Fitting a nanobody to the edge of a strand

The exposed edge of a protein strand poses an awkward chemical problem. Its backbone offers hydrogen bonds that water already satisfies, so a binder has to replace that water while also accommodating the greasy and charged side chains nearby. Here the strand belongs to a DUF6894 family protein from Hyphomicrobium, possibly just one domain of it, and the binder is a nanobody.

The target sequence: MRYYFHLVCETVICIDHIGQELESLREAKAEAARIARERATSEPGARWAVSVVNDDNKEVLRLPVADAALTG

The starting nanobody: QVQLVESGGGLVQAGGSLRLSCAASGSLPNVIGEGWYRQAPGKERELVAAIDDRGDTTYADSVKGRFTISRDNAKNTVYLQMNSLKPEDTAVYYCNFVTYLPTPRRIYDVIYWGKGTPVTVSS

Predicted starting complex, target first:
């Protein structure tokens, strides 16, 4: 299934319109966590989140970047 | 970071005109389009007008012939000229700039939104 990994913060939205073909939601969650950790390093304190959307345009996961920094 | 500053809203009588401005407060590389949207109370935000990097424009049917989008690239500013205003045009108006950002892992479309400027058209 193809998943899209958007970045969202207040009035700025980064749209991933290419996406990534993955075999499971578990793989999508792992990828979202990697993206969140990268953003946490580059912009600490900002209220970014990773929004994971599937092929049906449904948000299946929303991961705040701050939560990924805590799990790192 | 880039911020969008909207101006030109307010209270106007039906049949009147307003000109909205939206200026980017920093450098915005790779701009591919600008737009104006509006949101009335209890309704979804809707497209009003858009202009792409080639200068091609799109308008909502409800504003065609009355509203004109334009831009000044030297000032990083987009405008909405609103003529023959009606009470139905009452809404908060939002501008946006659309850019793209290539990174090593992904290419993003990055949408910057203004905070909104209210327009009230009295009957």
């Amino acid at each position: 299934m193809r998943y899209y990994f958007h970045l969202v913060c207040e009035t700025v939205i980064c749209i991933d319109h290419i996406g990534q073909e993955l075999e499971s939601l578990r793989e999508a969650k792992a990828e979202a966590a990697r993206i969140a950790r990268e953003r946490a390093t580059s912009e600490p304190g900002a209220r970014w989140a990773v929004s994971v959307v599937n092929d049906d345009n449904k948000e299946v996961l929303r991961l705040p970047v701050a939560d990924a920094a805590l799990t790192g | 970071q880039v911020q969008l500053v909207e101006s030109g809203g307010g209270l106007v009588q039906a049949g009147g005109s307003l000109r909205l401005s939206c200026a980017a407060s920093g450098s915005l590389p790779n701009v591919i389009g600008e737009g104006w949207y509006r949101q009335a109370p209890g309704k979804e935000r809707e497209l009003v007008a858009a202009i792409d990097d080639r200068g091609d424009t799109t308008y909502a049917d409800s504003v065609k012939g009355r509203f004109t989008i334009s831009r000044d690239n030297a000032k990083n500013t987009v405008y909405l000229q609103m003529n023959s205003l009606k009470p139905e045009d009452t809404a908060v108006y939002y501008c946006n700039f659309v850019t793209y950002l290539p990174t090593p892992r992904r290419i993003y479309d990055v949408i910057y939104w203004g905070k909104g400027t209210p327009v009230t058209v009295s009957s």

Every structure and binding effect here is computed, and none is measured. Residues are numbered sequentially along each chain, without an antibody numbering scheme.

The nanobody's CDR3 loop runs along the target strand. Binder D109 and I111 make backbone hydrogen bonds with target I15 and I13, and framework residue W113 adds one with target T11. Each step makes its replacements in the incumbent, the best design so far.

The first step combines Y108M and V110I, and what it produces is much weaker predicted binding. In the incumbent, Y108 rests against target L7, C14, I15 and D16, while V110 touches C14. Methionine trades a flat ring for a flexible chain and isoleucine adds bulk. Either might spoil the fit, but the variant has no reliable pose to inspect.

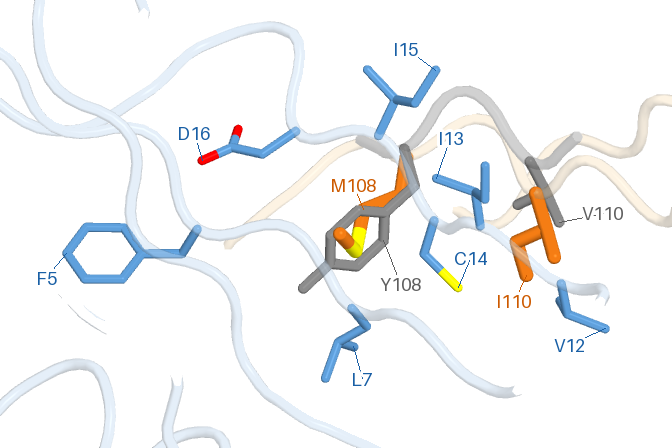
Y108M and V110I near target L7, C14 and I15, with old side chains gray, new ones orange and target residues blue. Only one of the repeated predictions is pictured each time, with dashes for its possible hydrogen bonds; the text goes by what most predictions agree on, which may be fewer bonds.

The Y108Q and Y112F change seems to hurt predicted binding badly, and leaves the pose uncertain. Phenylalanine keeps the ring that lay on target V12, whereas glutamine puts a polar amide against a partly greasy patch. That makes Y108Q the likelier suspect.

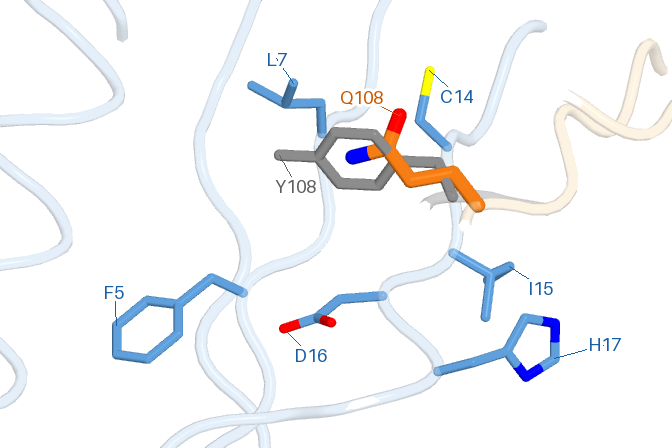
Y108Q beside target L7, C14, I15 and D16.

Given R106W and I107M, the binder is expected to hold the target far less strongly. R106 lies on target F5, forms salt bridges with D16 and E31, and hydrogen-bonds to Q20, while I107 only grazes the target. Tryptophan is bulky and cannot form salt bridges, which may matter, though no dependable pose emerges.

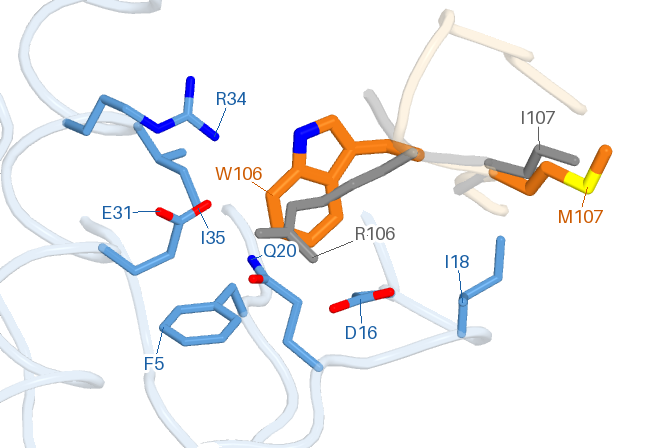
R106W and I107M near target F5, D16, I18 and E31.

Set R106E and Y112R against the incumbent, and the predicted advantage goes to the incumbent. R112 still touches target V12, but E106 has no lasting contact. An acid is plausibly unwelcome beside the target's acidic D16 and E31.

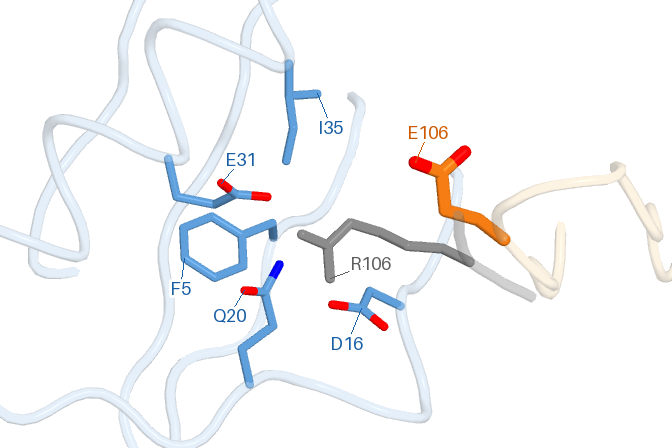
R106E with target F5, D16, Q20 and E31.

Next come R105K and Y108L, which greatly weaken modelled binding. Lysine keeps the charge that paired R105 with target E38, close to the like-charged R34. Leucine keeps a greasy side chain at 108 but gives up the ring. Without a trustworthy pose, their effects cannot be separated.

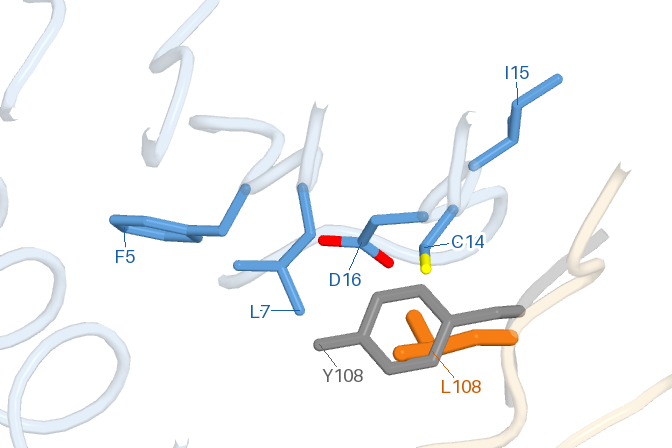
Y108L near target L7, C14 and I15.

Honestly, the Y108R and V110I mutant looks like a long way backward in the prediction. Arginine brings charge to where tyrosine covered target L7 and I15, and isoleucine may crowd C14. The model settles on no clear arrangement.

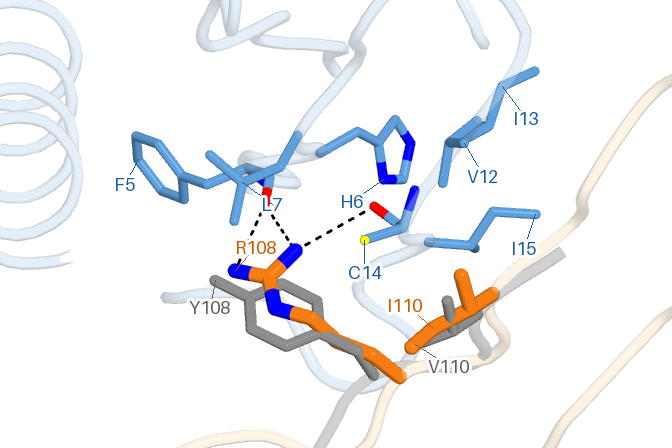
Y108R and V110I with target L7, V12, C14 and I15.

What T99V and D109Y produce is tighter predicted binding. Position 99 makes no steady target contact before or after. Y109 keeps the backbone bond to target I15 and still leans on H17, though it loses aspartate's hydrogen bond to that histidine. Meanwhile binder I107 gains a backbone bond with H17 and packs against H17 and I18. Extending the backbone pairing may explain the gain, and both replacements carry forward.

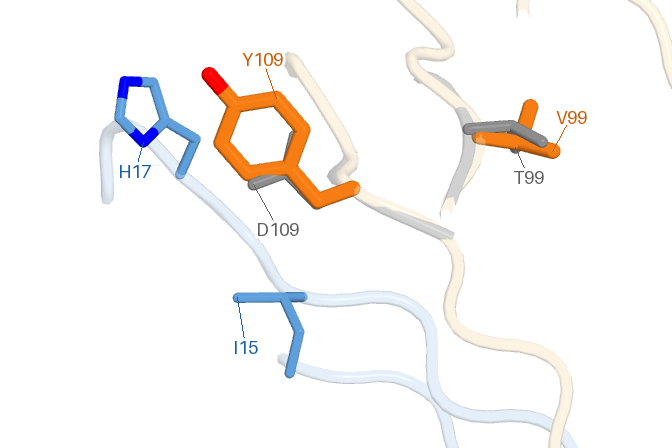
D109Y and T99V, with target I15 and H17 drawn.

The Y108N and I111L change seems to do heavy damage to predicted binding, with no convincing pose. Asparagine is probably too short and polar to cover tyrosine's patch. Leucine lacks the branching near the backbone that suits isoleucine to a strand, here paired with target I13 and packed against I15.

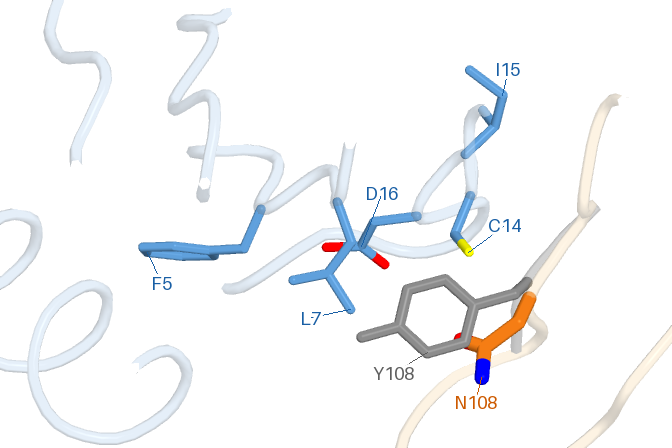
Y108N, laid onto the earlier design's pose, near target L7, C14 and I15.

With R106S and Y109S, the binder is expected to hold the target more strongly. S106 gives up both salt bridges and the contacts with target F5 and Q20, instead hydrogen-bonding to D16 and touching I18. S109 keeps the backbone bond to I15 and restores a hydrogen bond to H17. Binder R105 now packs on target I35, while I107 stops packing on H17 and Y108 leaves L7. Perhaps the smaller side chains let the loop settle more comfortably. This variant becomes the incumbent.

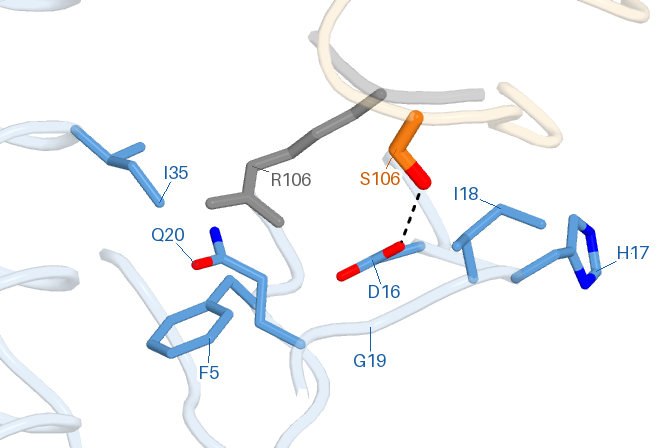
R106S among target F5, D16, I18 and Q20.

P29D and S106R versus the incumbent is, by prediction, a wide win for the incumbent. Position 29, in CDR1, has no steady target contact either way. R106 recovers its old contacts, salt bridges included, but R105 leaves target I35. The long arginine may displace its neighbor, although losing the proline could also matter.

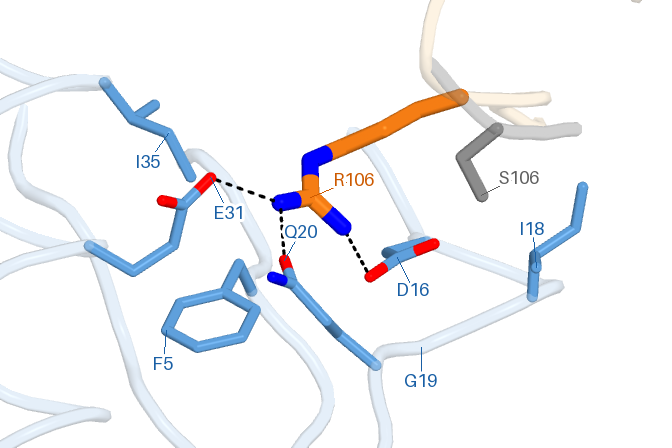
S106R near target F5, D16, Q20 and E31.

Introducing I107T and V110T sharply weakens modelled binding and leaves the pose unresolved. Threonine keeps the branched shape but brings a hydroxyl to where these residues touched target I18 and C14. Those contacts probably prefer plain hydrocarbon.

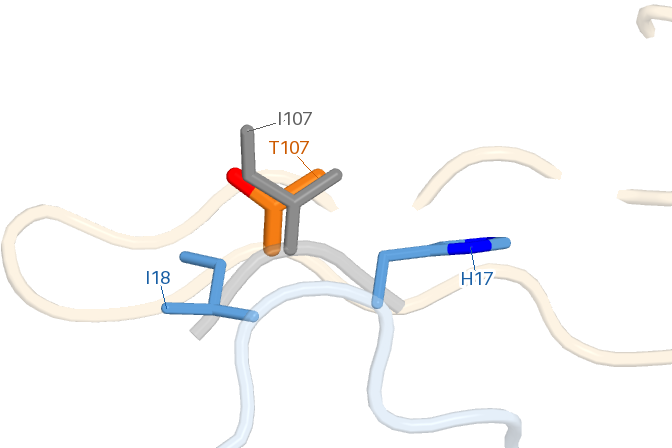
I107T beside target H17 and I18.

Frankly, the S106R and S109D mutant looks like a large predicted setback. D109 makes the same contacts as serine. R106 regains its salt bridges but sits near the target's positive R34, and R105 shifts from I35 to R34. Binder Y108 returns to target L7 and W113 gains a hydrogen bond to T11, evidently without compensating. Twice now, arginine's return has accompanied both the lost I35 contact and a poorer result.

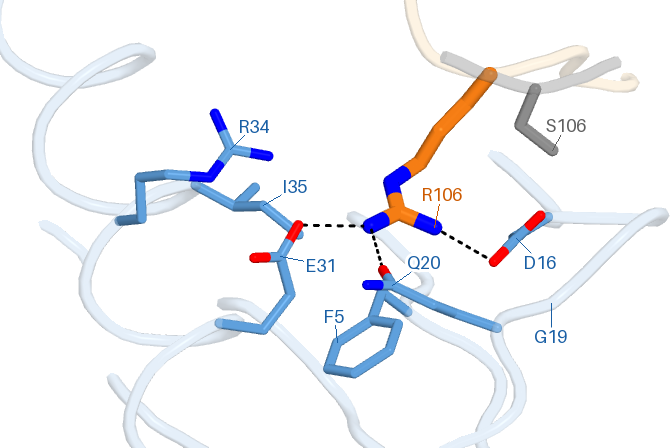
S106R with target D16, E31, R34 and I35.

What S106T and I111T produce is weaker predicted binding. T106 keeps the hydrogen bond to target D16, packs against it, and swaps packing on I18 for a bond to its backbone. T111 stays paired with target I13 but no longer packs on I15. That lost greasy contact is a plausible cost.

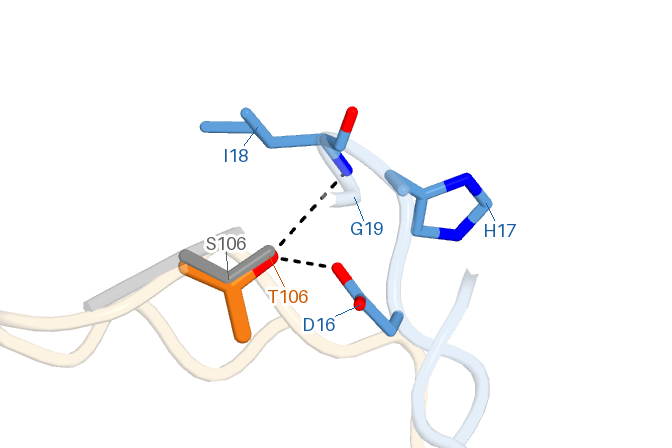
S106T near target D16, H17 and I18.

The Y108N and V110W change seems to hurt a great deal in the prediction. It removes the ring from target C14, I15 and D16 and puts a much larger one where valine met C14. No reliable pose suggests that one can substitute for the other.

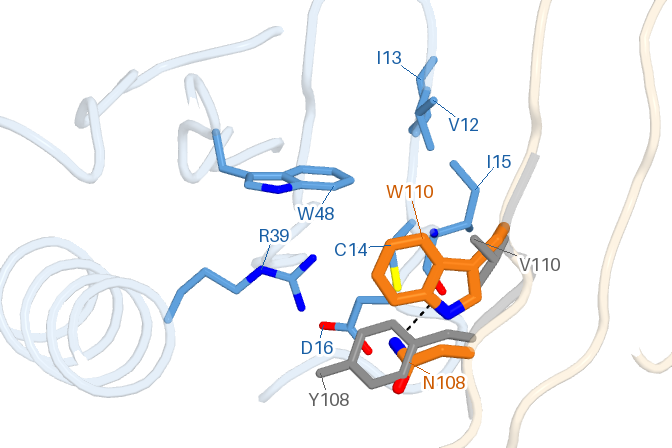
Y108N and V110W near target C14, I15, R39 and W48.

If the binder instead takes Y108N and V110R, it is expected to bind far less strongly. Both residues flanking target C14 become polar, one of them long and charged. That probably suits the patch poorly, but the pose is too uncertain to confirm it.

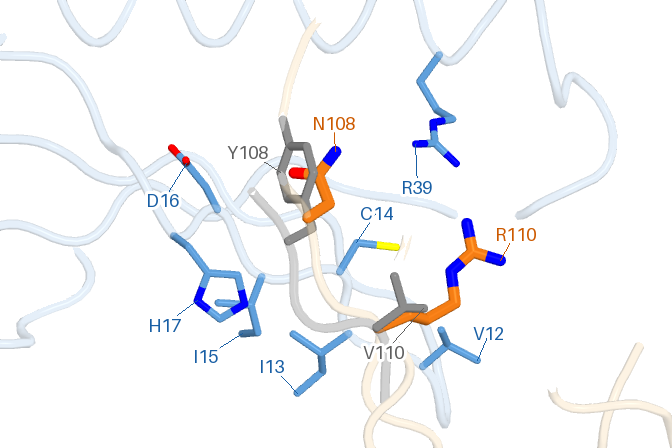
Y108N and V110R near target C14, I15 and R39.

Compare Y108L and Y112R with the incumbent, and the incumbent has a large predicted advantage. L108 touches only target D16, having lost C14 and I15. R112 keeps the contact with V12, and R105 slips off I35. Leucine appears unable to cover as much of the strand as tyrosine.

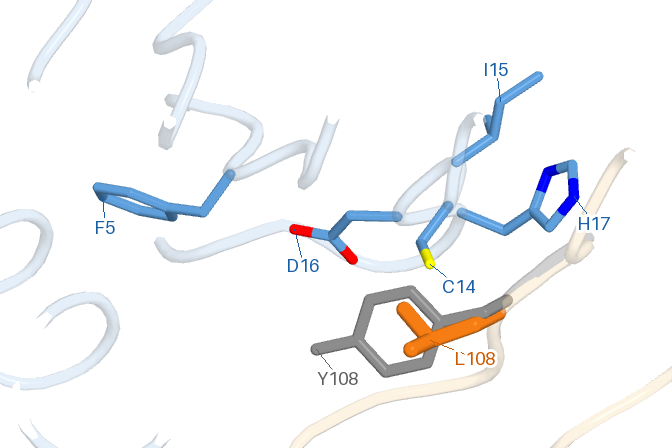
Y108L beside target C14, I15 and D16.

Making I107L and Y108F greatly weakens modelled binding. Both look mild: the residue on target I18 changes its branching, and the ring on C14, I15 and D16 loses its hydroxyl. No credible pose remains, so contacts cannot explain the size of the loss.

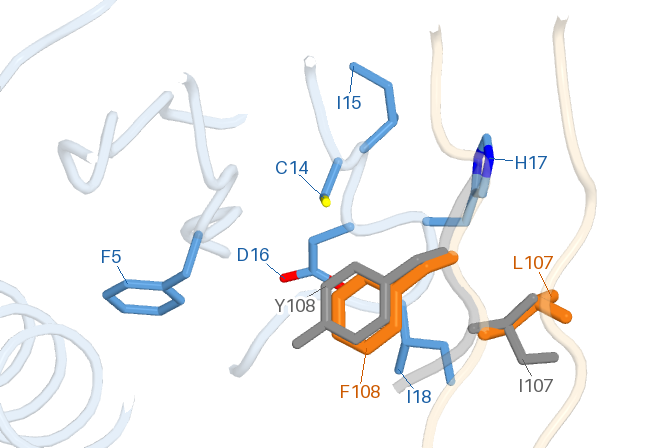
Y108F and I107L near target C14, I15, D16 and I18.

Honestly, the R105F and Y108H mutant looks much worse for predicted binding, and its placement is unclear. Phenylalanine might suit target I35, but it cannot keep the salt bridge that R105 now makes with E31. Histidine offers a smaller, more polar ring at 108. Either could be responsible.

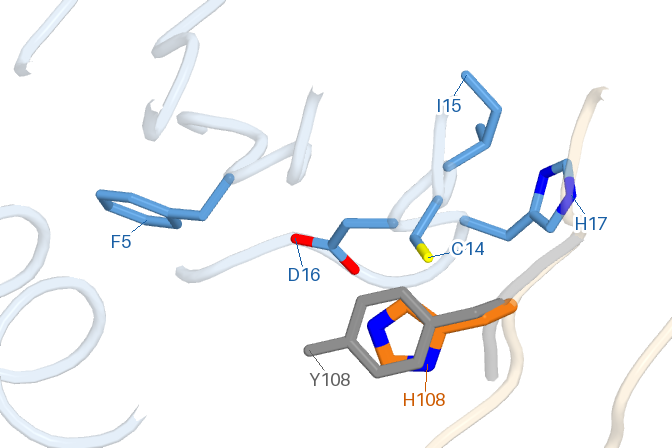
Y108H near target C14, I15 and D16.

The best design overall comes from the ninth step and differs from the start by T99V, R106S and D109S. It is predicted to bind far better than the starting nanobody, with moderate confidence in the modelled interface.

Its sequence: QVQLVESGGGLVQAGGSLRLSCAASGSLPNVIGEGWYRQAPGKERELVAAIDDRGDTTYADSVKGRFTISRDNAKNTVYLQMNSLKPEDTAVYYCNFVVYLPTPRSIYSVIYWGKGTPVTVSS

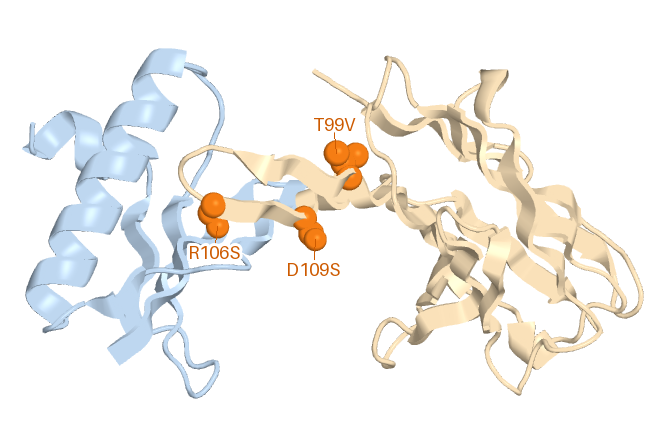
The final complex, with the target pale blue, the binder pale orange and side chains that differ from the start as orange spheres.

For this target, the predictions favor a binder strand whose positions 107, 109, 111 and 113 pair with the backbone of target H17, I15, I13 and T11. They favor branched, greasy side chains at 107, 110 and 111, against target I18, C14 and I15, with Y112 resting on V12. Tyrosine looks worth keeping at 108, since every variant lacking it fares much worse, even one with phenylalanine. Small hydrogen-bonding serines suit 106 and 109, beside target D16 and H17, while arginine at 105 reaches E31 and I35.

The predictions discourage bulk or charge at 106, enlarging 110, and polar replacements along the greasy contacts, even where an attractive salt bridge is on offer. Because the replacements all come in pairs, these preferences remain inferences about each position.